User: How can an antibody grip a site where acidic side chains sit among exposed methionines, aromatic rings and backbone groups that need hydrogen-bond partners? The target is the catalytic subunit of bacterial molybdopterin synthase.

Target sequence: MTIKICDVAFEPFSEIQTFQNALALNGKFGATSIFIGTMRDFNDGDDVQAMMLEHYDGMTQKQLTKMVTTTKSKWQILDFLIVHRIGEILPNEPIVLVAVWSAHRNEAFEACRYLMEELKANAPFWKLEKLATNQNRWVSKF

Starting antibody Fv: VH: QVQLVQSGAEVKKPGASVKVSCKAFGYNFLRYLIHWVRQAPGQGLEWVGWITPRAGMTRYAQKFQGRVTMTRDTSISTAYMELSRLRSDDTAVYYCARTSFIKSSGDQSWGQGTMVTVSS VL: DIQMTQSPSSVSASVGDRVTIACQASQYIDNGLNWYQQRPGKAPQLLIYAASSLRSGVPSRFSGSGSGTDFTLTINSLQPEDFATYYCQQNHQQEWTFGGGTKLEIK

Expert: It has to match charge, shape and hydrogen bonding together. All structures and binding effects here are computed, and none has been checked by experiment. Numbering is sequential along each chain; antibody residues are marked heavy or light, and the rest are the target's.

At the start, heavy R31 and heavy R54 form salt bridges with D7 and E93, respectively. Heavy W50 and heavy M57 cover M52 and L128, while heavy F101 and heavy K103 pair their backbones with that of H55.

User: What does light D30->G do?

Expert: Computed binding stays about level, so the starting design remains the incumbent, the best so far. This CDR-L1 aspartate only grazes Y56, and glycine makes no lasting contact, suggesting there is little to lose.

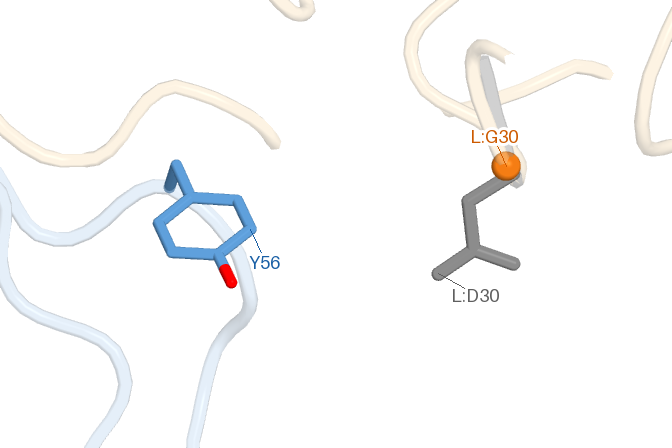
Light D30->G near Y56, with the old side chain gray, the new one orange and target residues blue. Only one of the repeated predictions is pictured each time, with dashes for its possible hydrogen bonds; the discussion ignores those that don't recur across predictions.

User: What about heavy I102->N with heavy S104->K?

Expert: The mutant is a comparable predicted binder and is set aside. In CDR-H3, asparagine gives up isoleucine's packing against I86 and only brushes it and H55, while lysine gains a salt bridge to D57. A loss may offset a gain, but the pair cannot establish that.

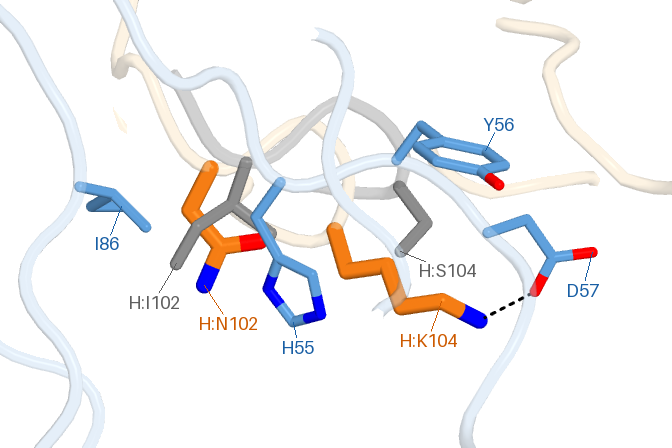
Heavy I102->N and heavy S104->K with H55, Y56, D57 and I86.

User: And light H92->G?

Expert: There is no appreciable change in computed binding, and the incumbent stays. The CDR-L3 histidine skims Y56 and W126. Glycine makes a backbone hydrogen bond to Y56 instead, apparently without net benefit.

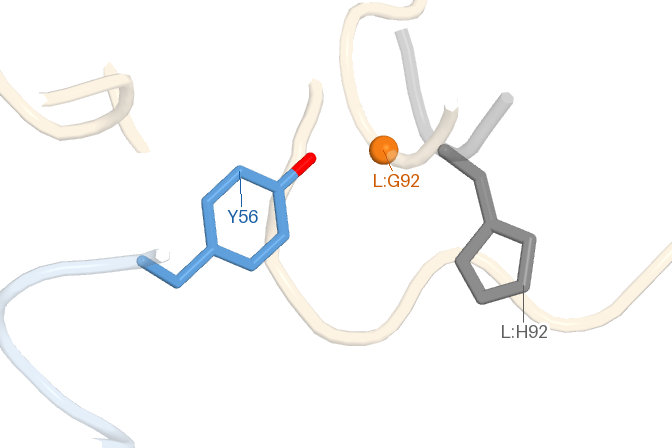
Light H92->G beside Y56.

User: How does heavy T58->E fare?

Expert: Predicted binding is much the same, so threonine stays. This CDR-H2 position goes from no stable contact to a backbone hydrogen bond with N136, but the added charge finds no salt-bridge partner.

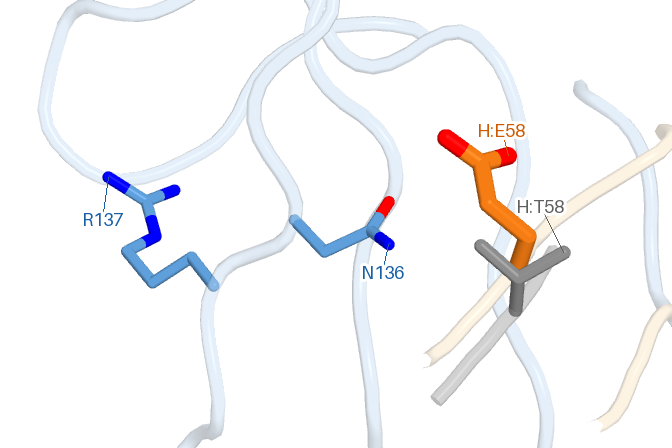
Heavy T58->E with N136 and R137.

User: What happens with light D30->E?

Expert: Computed binding hardly moves, and the mutation is dropped. The longer acid reaches M59 as well as Y56, but meets both only faintly.

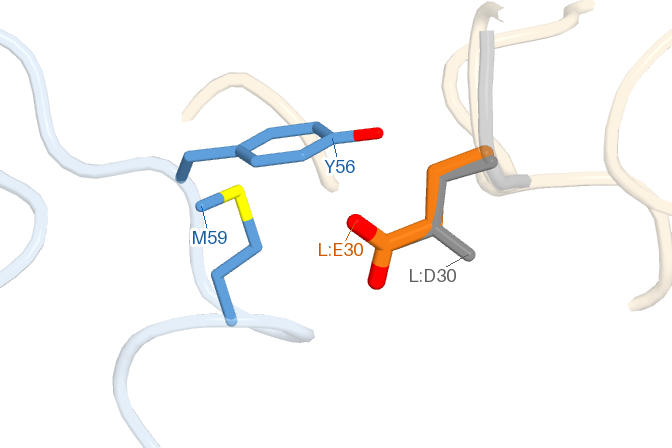
Light D30->E with Y56 and M59.

User: What about heavy I102->S with light H92->P?

Expert: This mutant is a better predicted binder and becomes the incumbent. Serine trades isoleucine's packing against I86 for packing and a hydrogen bond with H55, and heavy S104 gains a hydrogen bond to the D57 backbone. Proline keeps only histidine's glancing contact with Y56. A small hydroxyl side chain plausibly suits this polar loop, though neither mutation can be credited alone.

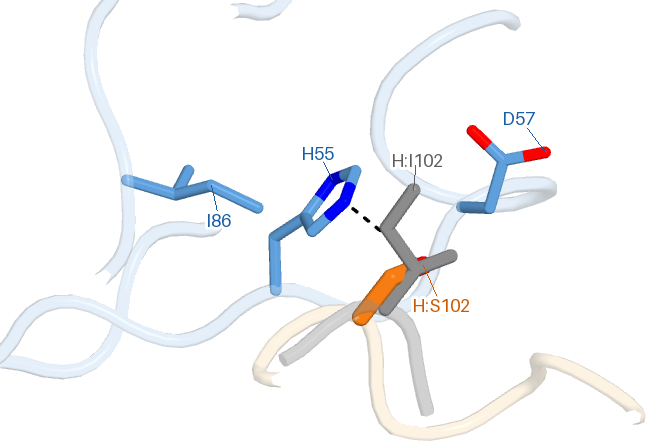
Heavy I102->S with H55, D57 and I86.

User: And light G32->F?

Expert: Computed binding holds steady, so glycine remains. The new CDR-L1 ring rests against Y56, which glycine scarcely reaches, but heavy S102 loses its packing against H55, perhaps cancelling the gain.

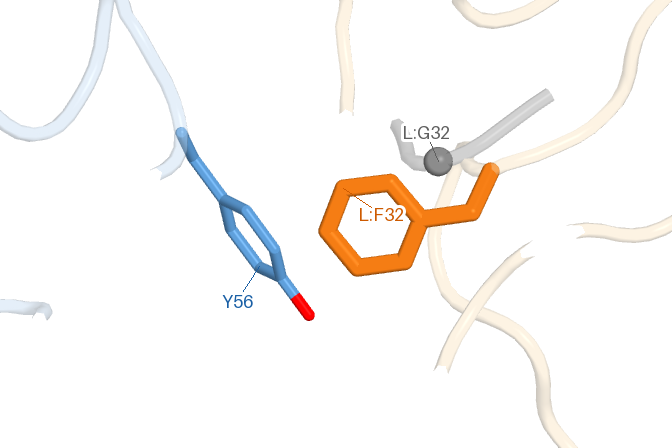
Light G32->F beside Y56.

User: What does heavy S104->G do?

Expert: Computed binding goes up, and the mutation is carried forward. Serine's packing against Y56 fades to a light touch, and its hydrogen bond to the D57 backbone disappears. Instead, heavy K103 pairs its own backbone with that of D57. Glycine's conformational freedom may let the two loops align more closely.

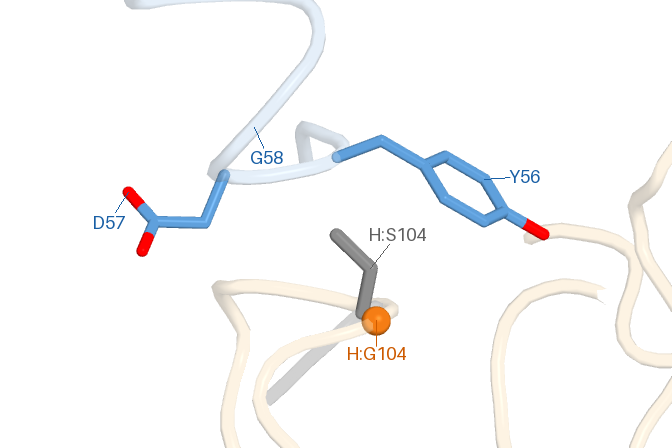
Heavy S104->G with Y56, D57 and G58.

User: How about heavy K103->L with light N91->D?

Expert: The mutant roughly ties the incumbent in predicted binding and is not kept. Leucine loses lysine's salt bridge to E54 and backbone bond to D57, but extends its packing from E54 and Y56 to H55 and W126. In CDR-L3, aspartate loses asparagine's backbone hydrogen bond to Y56. The wider packing may compensate for these polar losses.

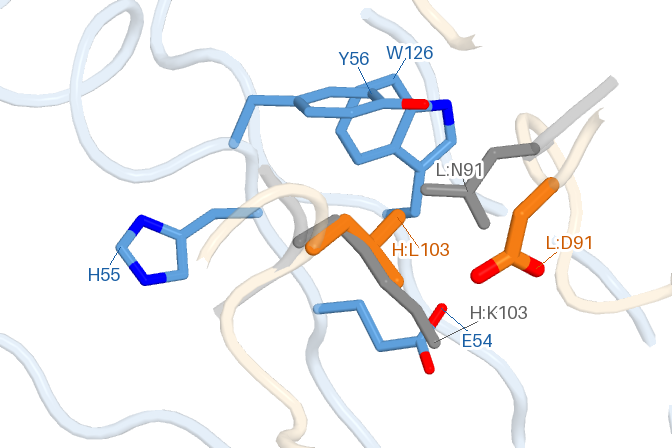
Heavy K103->L and light N91->D with E54, H55, Y56 and W126.

User: And light G32->F with light N91->D?

Expert: Together they give a better predicted binder, the new incumbent. Where glycine only grazes Y56, phenylalanine lies against both Y56 and M59. Aspartate gives up the backbone bond to Y56 and has no persistent target contact.

Covering this aromatic and methionine patch is a plausible source of the gain. However, phenylalanine alone makes no clear difference in the design with heavy S104, so it may depend on light D91, heavy G104 or both.

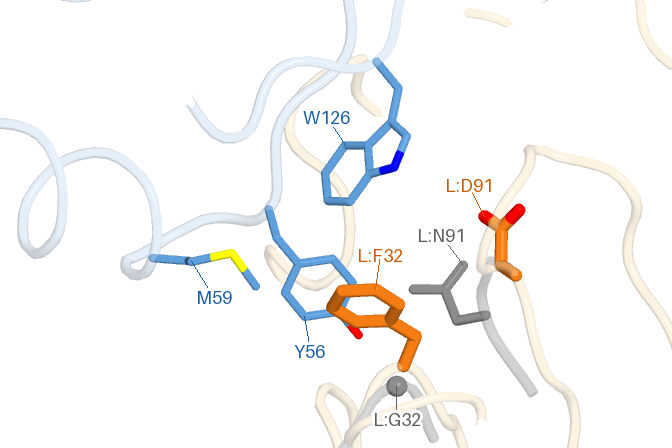
Light G32->F and light N91->D with Y56, M59 and W126.

User: What happens with heavy K103->Y?

Expert: Computed binding goes down, and lysine stays. Tyrosine preserves the backbone bonds to H55 and D57 and the packing against Y56, but loses contact with E54. Light F32 also leaves M59, although light N31 gains a hydrogen bond to Y56. Lost packing is a likelier cause than a lost salt bridge, since lysine no longer forms one in this incumbent.

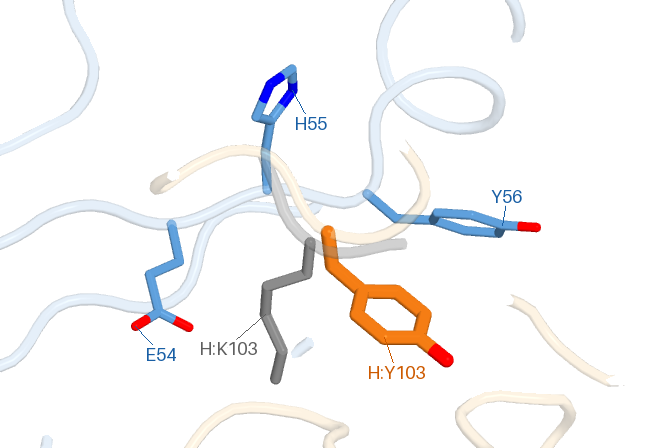
Heavy K103->Y with E54, H55 and Y56.

User: What about heavy K103->L with light D30->G?

Expert: The result is a poorer predicted binder, so the incumbent stands. Leucine retains the H55 backbone bond and Y56 packing, but loses E54 packing and the D57 bond. Light F32 slips off M59, while light Q93 picks up W138. Neither residue at light position 30 holds the target, so suspicion falls on leucine, here lacking its earlier wider packing, though its effect is not isolated.

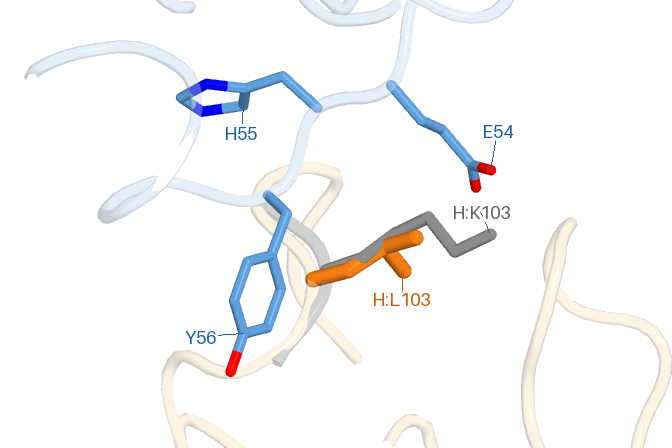
Heavy K103->L with E54, H55 and Y56.

User: How does light F32->M with light Q94->R fare?

Expert: Predicted binding is essentially unchanged, and neither is adopted. Methionine covers Y56 and M59 as phenylalanine does, and adds W126. In CDR-L3, arginine loses glutamine's faint contacts with M52 and E54. The patch seems to accept a flexible hydrophobic side chain as well as a ring.

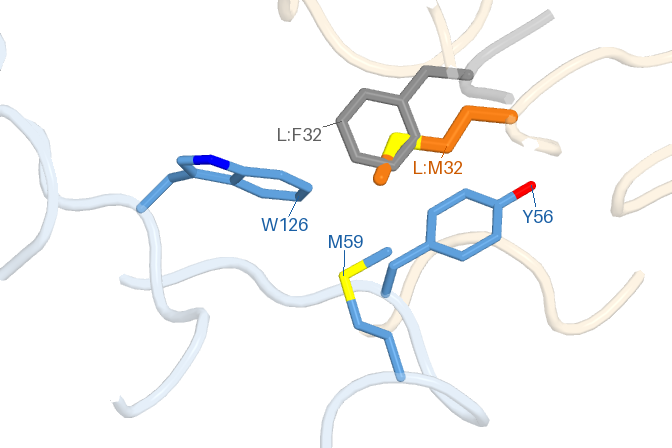
Light F32->M with Y56, M59 and W126.

User: And heavy K103->P?

Expert: Computed binding goes down sharply, and the mutant is discarded. Proline still sits against E54 and Y56, but the backbone bonds to H55 and D57 vanish. Its ring removes the amide hydrogen and restricts the backbone, which probably disrupts the pairing of the loops. New contacts from light Q93 to E54 and W138 do not make up for it.

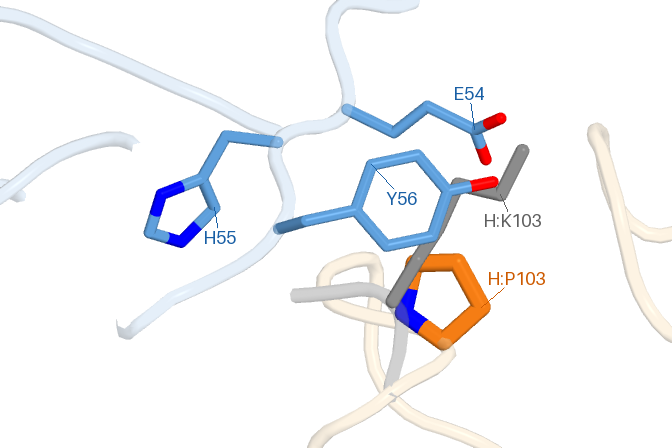
Heavy K103->P with E54, H55 and Y56.

User: Which design is best overall?

Expert: It carries heavy I102->S, heavy S104->G, light G32->F, light N91->D and light H92->P. It is a far better predicted binder than the start, with moderate confidence in its modelled interface.

Final sequence: VH: QVQLVQSGAEVKKPGASVKVSCKAFGYNFLRYLIHWVRQAPGQGLEWVGWITPRAGMTRYAQKFQGRVTMTRDTSISTAYMELSRLRSDDTAVYYCARTSFSKGSGDQSWGQGTMVTVSS VL: DIQMTQSPSSVSASVGDRVTIACQASQYIDNFLNWYQQRPGKAPQLLIYAASSLRSGVPSRFSGSGSGTDFTLTINSLQPEDFATYYCQQDPQQEWTFGGGTKLEIK

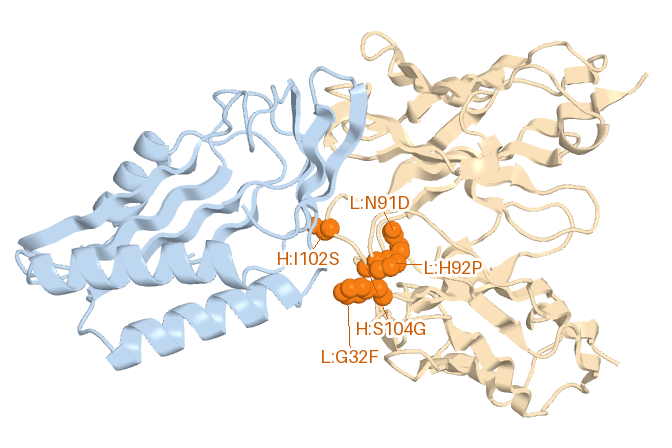
The final complex, with the target pale blue, the binder pale orange and side chains that differ from the start as orange spheres.

User: What does this target want from a binder?

Expert: The modelled interface rests on arginines at heavy 31 and 54 facing acids, heavy T52 and heavy A55 hydrogen-bonding to E88, and bulky hydrophobic residues at heavy 50, 57 and 101 around M52. These positions are never varied, so their importance is inferred from contacts.

The predictions favor CDR-H3 backbone pairing with H55 and D57, with a small polar residue at heavy 102, lysine at heavy 103 lying along E54 and Y56, and glycine at heavy 104. Alongside light D91, they also favor a hydrophobic side chain at light 32 covering both Y56 and M59. They offer little reward for an isolated new hydrogen bond, and they argue against replacing heavy K103 with tyrosine, probably leucine, and above all proline.